Q: How can a minibinder grip a surface that mixes positively charged side chains, nonpolar patches and backbone groups needing hydrogen bonds? The target is the ribonuclease P protein component from a Poribacteria bacterium.

Target sequence: MKKRWEFRRAYNRGRKVWDGLYVVYVLPTPDGLATLDGASRYGLTATRKIGDAVRRNRAKRLIREALRTCEAELRPGLDVVVVARARAPHISFVEACRSLEALLQRAGVLTSSPSTGERGSTVRRAETPVGETAR

Starting 89-residue binder: QRRRRIYIYEFDFDDMEDFANRAAKRAADDDDDDIADFVDDANRNIALTREADDAIDNGGDDDAAIDILAEAFARFFSAYAYYWLFFLQ

The predicted pose of the binder on its target:
Amino acid sequence: MKKRWEFRRAYNRGRKVWDGLYVVYVLPTPDGLATLDGASRYGLTATRKIGDAVRRNRAKRLIREALRTCEAELRPGLDVVVVARARAPHISFVEACRSLEALLQRAGVLTSSPSTGERGSTVRRAETPVGETAR
Amino acid sequence: QRRRRIYIYEFDFDDMEDFANRAAKRAADDDDDDIADFVDDANRNIALTREADDAIDNGGDDDAAIDILAEAFARFFSAYAYYWLFFLQ
């Protein structure tokens, strides 16, 4: 029996956004898995269709570096999985940043959502892309 | 103020399979049924993830494959990474 390690399937309620480069899946971090400081946890992976490990590692490295450029804008308390699709190892860092930032905006991961800077110096500014109301 | 607001864990299918194999060895070495049950669940999740990954980008309806893939990786990351951190590092 799985008494000690029973987990609710809360993660099947996550928000999902994607484009031709990445799939982003977001849910609140389960209470039993929260970090001590409430920081969000990012799992970076790559589809097997990318091929060899060098290309898969480049795809993941592009995601990691893109996250570091916008780290100050990433909301806490989330589990985020980013899956690199087949095209991901073949693009520039600038393209990776543009795609990922748009996806993170649509997924509600960025604190700088479109409504934050306007009416929402308590809320959001500018319209959001497809997805959650976070920009 | 703290400089980092996120923790990053990079993985792929080889890492998931390696995790499950190492956990299985640990369960056998320690004769631990709770770890063995956890390994069985992880292996089922890996199989689903493999099937979904094979389906994605095949020119069909990506929504269903993406749903399965995202859920399976999120389950692995959210549920199994805690176990990995505790038992396999």

A: The starting design pairs a strand with the target's sheet and lays helices alongside. Structures and the effects of substitutions are all computed predictions, not measurements. Each candidate is built from and compared with the template, the best design so far.

Q: Does p.Leu85Glu strengthen the binder's hold?

A: No, predicted binding stays roughly where it is, so the template stands. Neither side chain at this third-helix position keeps steady contact with the target.

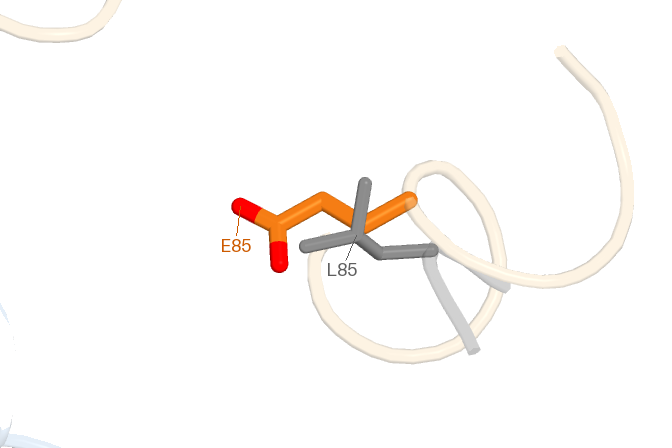
Close-up of p.Leu85Glu, old side chain gray and new orange; target residues, blue when shown, are too distant here. The close-ups each come from a single predicted structure, whose polar contacts are dashed; a bond that most other predictions lack is treated as absent in the text.

Q: After p.Arg4Asn + p.Arg44Asn, how well does it bind?

A: Probably about as well as before; neither is kept. Binder loop residue 4 trades a like charge near target Arg68 for a hydrogen bond to target Ala72's backbone. Second-helix position 44 stays unengaged.

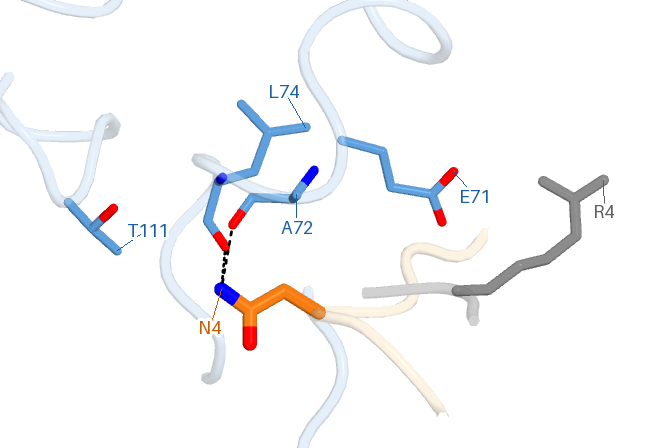
p.Arg4Asn near target Glu71, Ala72 and Leu74, with the old binder overlaid on the new pose.

Q: Is p.Ile66Trp + p.Phe73Ala a stronger or weaker binder than the template?

A: Stronger in prediction, and it becomes the template. In the third helix, Trp66 retains target Val23, leaves target Trp18 and reaches target Thr47 and Arg85. Binder Ala73 only grazes target Thr45 and Val83, which phenylalanine covers. Redistributing bulk may seat the helix better, but neither substitution is isolated.

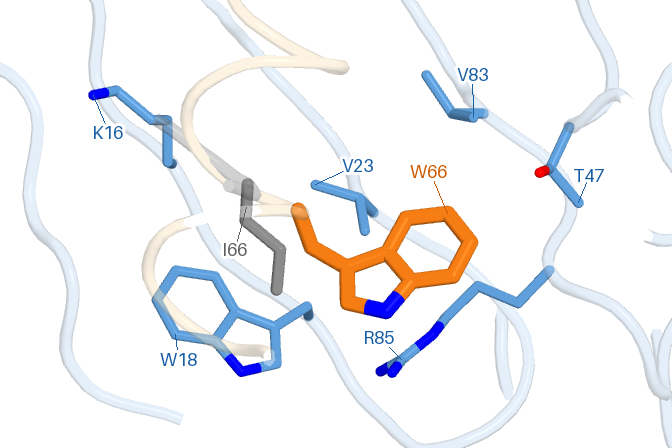
p.Ile66Trp among target Trp18, Val23, Thr47 and Arg85.

Q: Should I prioritize p.Arg5Lys?

A: No particular reason; predicted binding is unchanged, as is the template. Either positive side chain in this loop merely brushes target Ala39 and Glu71.

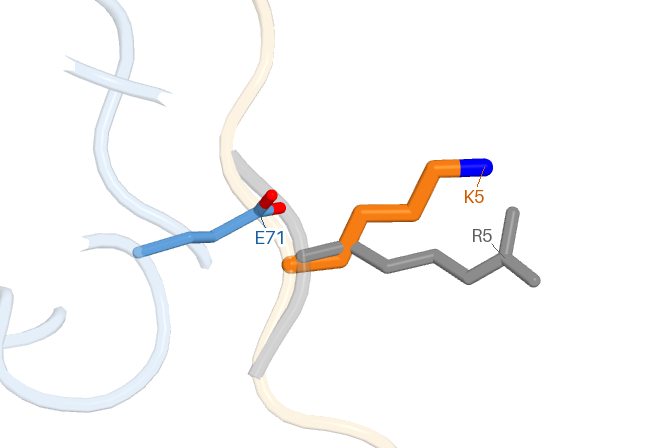
p.Arg5Lys beside target Glu71.

Q: How does p.Ile6Ala + p.Tyr7Arg affect the favourability of binding?

A: It is essentially unaffected in prediction, so the template stays. The smaller loop residue Ala6 loses target Leu74. On the strand, Arg7 turns a hydrogen bond with target Asp37 into a salt bridge and retains backbone pairing with target Tyr42, though not Ser40. Gains and losses may cancel.

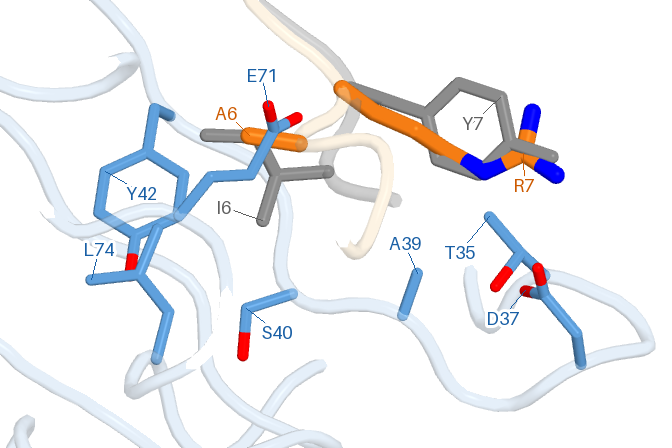
p.Ile6Ala + p.Tyr7Arg with target Asp37, Ser40, Tyr42 and Leu74.

Q: How does p.Asp12Trp + p.Glu71Leu fare?

A: It is predicted to fare worse and is dropped. Binder loop residue 12 swaps salt bridges to target Arg56 and Lys60 for plain contact. Third-helix residue 71 gives up its bridge to target Lys16 and moves from target Tyr25 to Tyr11. Losing charge pairs plausibly hurts, though either substitution could be responsible.

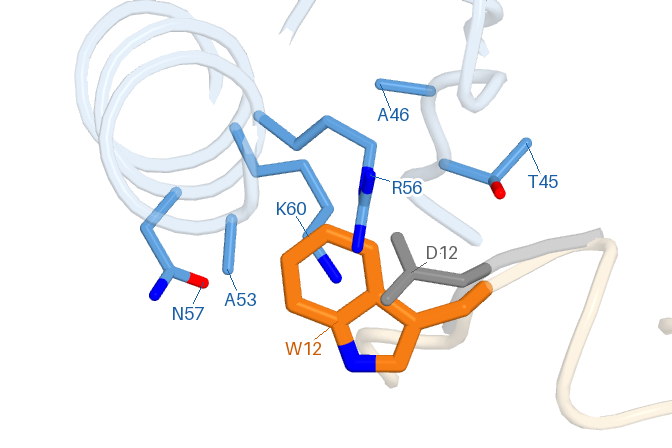
p.Asp12Trp near target Arg56, Asn57 and Lys60.

Q: Does p.Asp63Ser + p.Tyr83Asp strengthen the hold?

A: No, modelled binding stays about level, and neither is kept. In the third helix, Ser63 loses touch with target Trp18, while previously unengaged position 83 meets target Trp5 and forms a salt bridge with target Arg4.

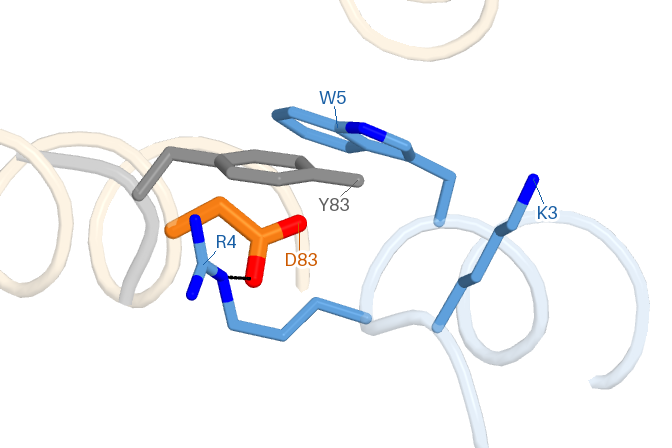
p.Tyr83Asp beside target Lys3, Arg4 and Trp5.

Q: After p.Asp14Tyr + p.Arg75Phe, how well does it bind?

A: Probably about as well, leaving the template in place. First-helix residue 14 exchanges a salt bridge with target Arg48 for packing against target Arg48 and Arg56. Third-helix residue 75 switches aromatic partners, from target Tyr11 to Phe7.

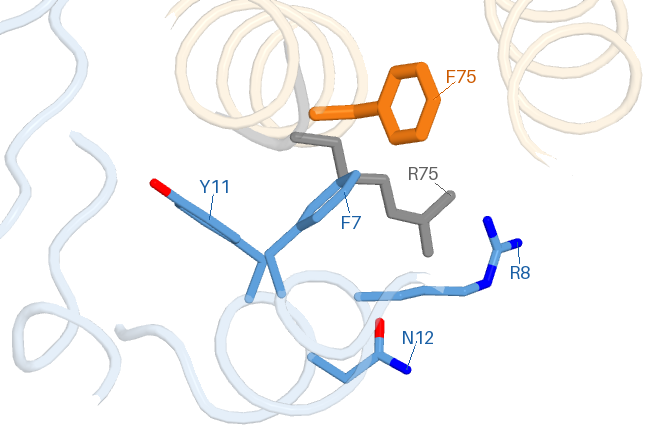
p.Arg75Phe near target Phe7 and Tyr11.

Q: Is p.Asp63Glu a stronger binder or a weaker one?

A: Stronger, by prediction, and it is the new template. Both acids lie against target Trp18, glutamate being one carbon longer. Elsewhere, binder Asp41 loses a salt bridge to target Arg8. These contacts don't explain the gain.

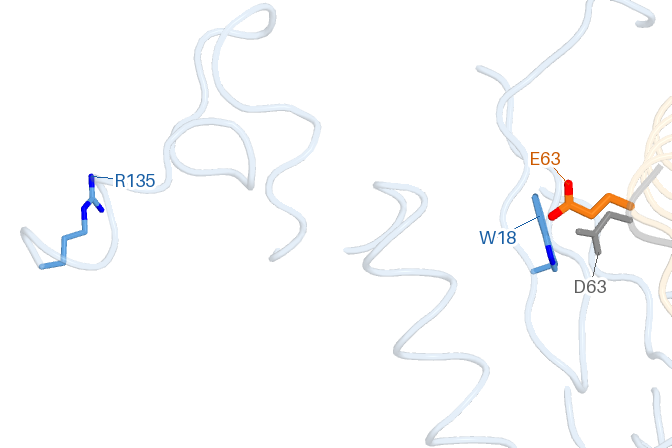
p.Asp63Glu with target Trp18 and Arg135.

Q: Should I prioritize p.Ala70Val + p.Leu85Glu?

A: Yes, predicted binding rises, and both carry forward. In the third helix, Val70 rests against target Lys16, Val23 and Tyr25, where alanine makes only glancing contact. The pose shifts, and binder Glu85 meets target Leu36. Better filling by valine is plausible, since p.Leu85Glu alone is neutral in the starting design, but neither is isolated on this template.

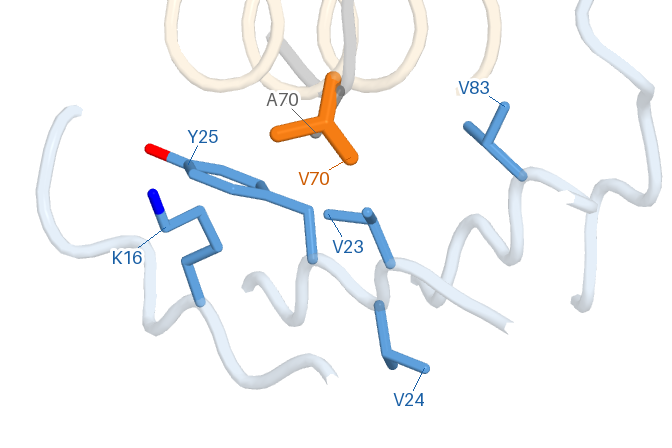
p.Ala70Val among target Lys16, Val23 and Tyr25.

Q: How does p.Phe11Tyr + p.Ile56Glu affect the favourability of binding?

A: It goes down sharply in prediction; both are discarded. The binder strand's Tyr11 retains target Gly43, Leu44 and Thr45 and adds a backbone hydrogen bond to target Lys60. Second-helix residue 56 remains marginal near target Lys49. Binder Ile8 loses target Arg64 and Leu67. Burying a hydroxyl might be costly, but the contacts don't settle the cause.

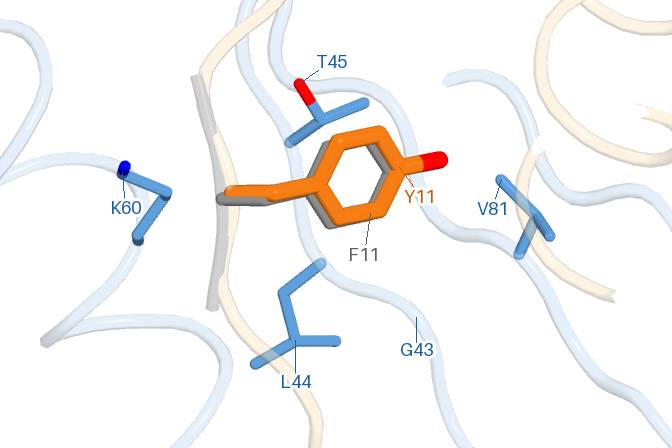
p.Phe11Tyr against target Gly43, Leu44, Thr45 and Lys60.

Q: How does p.Phe77Leu fare?

A: Worse in prediction, so phenylalanine stays. This third-helix leucine still touches target Arg41, Tyr42 and Gly43, but exchanges target Val81 for Asp79. A flat ring probably covers the sheet better over glycine, which has no side chain.

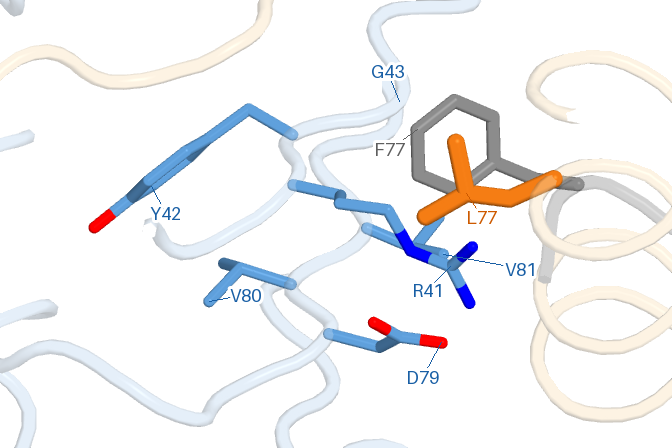
p.Phe77Leu with target Arg41, Gly43, Asp79 and Val81.

Q: Does p.Asp40Arg + p.Gly60Asp strengthen the hold?

A: No, computed binding stays roughly level, and the template remains. Second-helix position 40 has no steady partner with either charge, and loop position 60 loses only a faint touch on target Lys49.

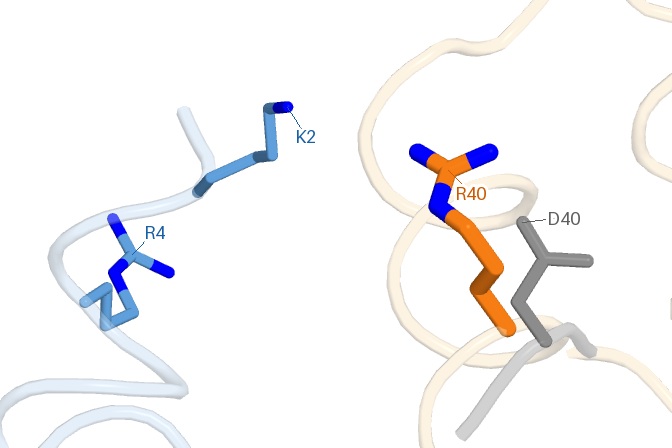
p.Asp40Arg near target Lys2 and Arg4.

Q: After p.Leu69Tyr, how well does it bind?

A: Probably better than before, making this the template. Leucine scarcely reaches target Val83 from the third helix, whereas tyrosine settles against target Thr45 and Val83. The larger ring seems to close a gap over the sheet.

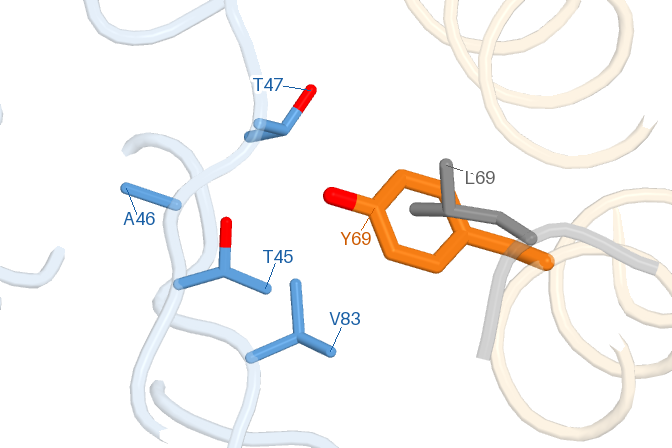
p.Leu69Tyr beside target Thr45, Thr47 and Val83.

Q: Is p.Tyr7Gln + p.Asp67Ser stronger or weaker?

A: Weaker, by prediction, and it is set aside. Binder Gln7 preserves the backbone pairing but loses tyrosine's contacts with target Thr35, Asp37 and Ala39. Third-helix Ser67 reduces a salt bridge with target Lys16 to a hydrogen bond. Either loss could matter.

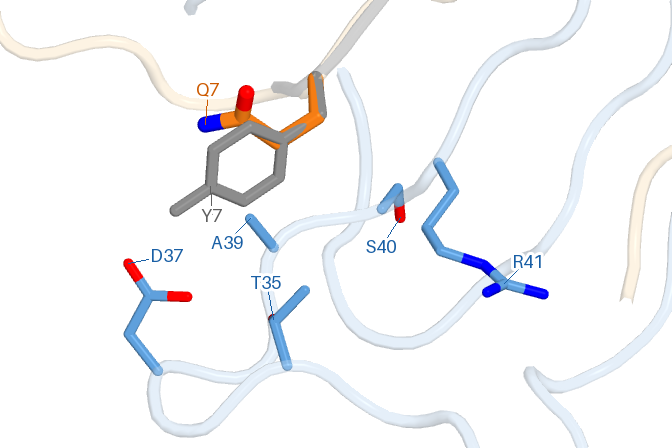
p.Tyr7Gln near target Thr35, Asp37 and Ala39.

Q: Should I prioritize p.Gln1Pro + p.Gly60Asp?

A: No particular reason; expected binding is about the same, so the template holds. Neither loop position steadily touches the target, before or after.

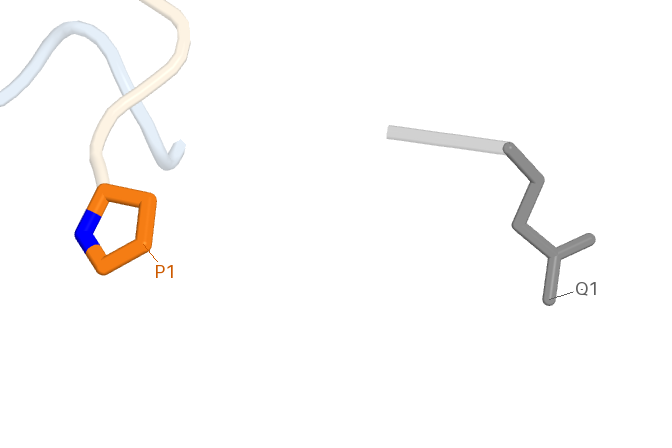
p.Gln1Pro, with the old binder overlaid on the new pose and no target residue near enough to draw.

Q: How does p.Tyr82Val affect the favourability of binding?

A: It is predicted to fall steeply, so tyrosine stays. This third-helix valine retains target Leu33 and adds target Phe7, but binder Phe38 loses that phenylalanine and binder Ile8 loses target Leu67. Beta-branched valine suits helices poorly and may disturb the binder's packing; local contacts alone don't explain so large a drop.

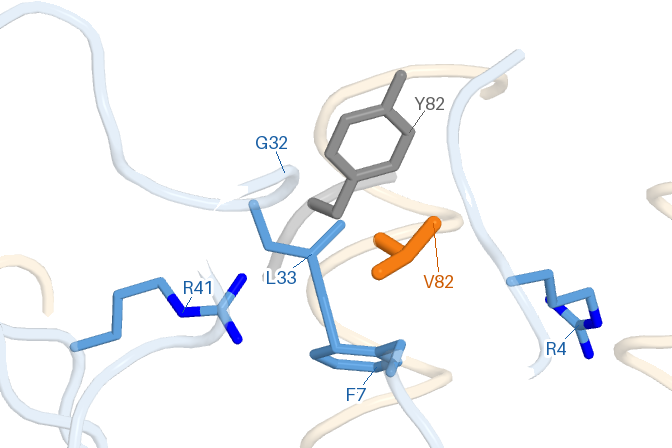
p.Tyr82Val near target Phe7, Leu33 and Arg41.

Q: How does p.Asp62Asn fare?

A: About equally in prediction, and it is not kept. The pose shifts, but neither side chain in this loop has a steady target partner.

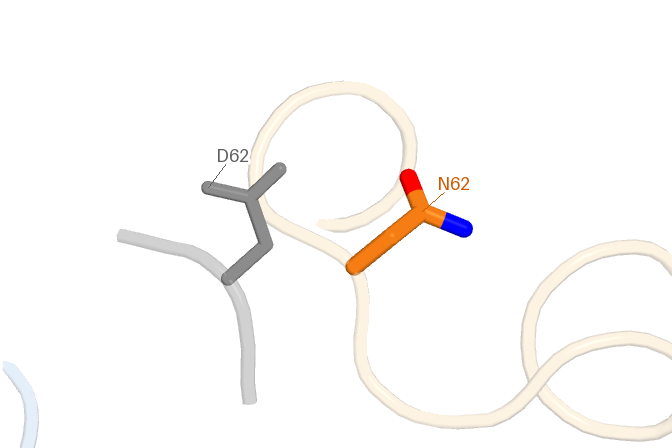
p.Asp62Asn, with no target residue close enough to show.

Q: Which design comes out best?

A: The one carrying p.Asp63Glu + p.Ile66Trp + p.Leu69Tyr + p.Ala70Val + p.Phe73Ala + p.Leu85Glu. It is predicted to bind far better than the start, with a confidently modelled interface.

Its sequence: QRRRRIYIYEFDFDDMEDFANRAAKRAADDDDDDIADFVDDANRNIALTREADDAIDNGGDDEAAWDIYVEAAARFFSAYAYYWEFFLQ

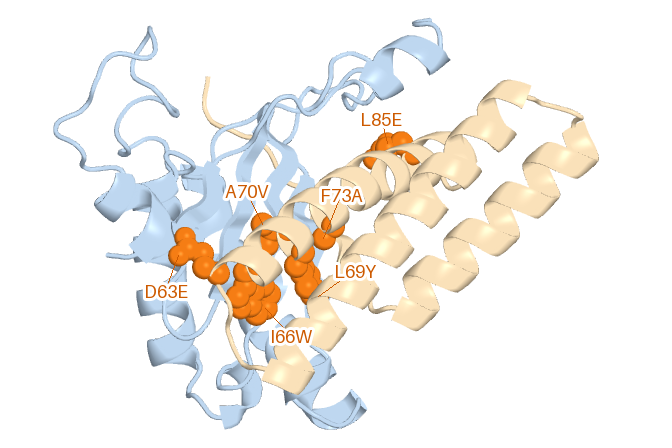
The final complex, target pale blue and binder pale orange, with substituted side chains as orange spheres.

Q: What does this target want from a binder?

A: The predictions favor a strand whose backbone pairs with target Ser40, Tyr42 and Leu44, presenting nonpolar binder Ile8 and Phe11. Binder position 7 appears to suit a side chain that engages target Asp37, whether tyrosine or arginine.

Along the third helix, they favor covering the target's sheet with binder Trp66, Tyr69, Val70 and Phe77, alongside small Ala73, and keeping binder Tyr82 by target Leu33. Acids complement the positive surroundings: binder Glu10 pairs with target Arg64, binder Asp53 and Asp54 with target Arg48, and binder Glu63 and Asp67 with target Lys16.

They disfavor replacing the rings at binder positions 77 and 82 with leucine and valine, respectively. They also disfavor p.Phe11Tyr + p.Ile56Glu, p.Asp12Trp + p.Glu71Leu and p.Tyr7Gln + p.Asp67Ser, each judged only as a pair. Candidates that alter only unengaged positions make little predicted difference.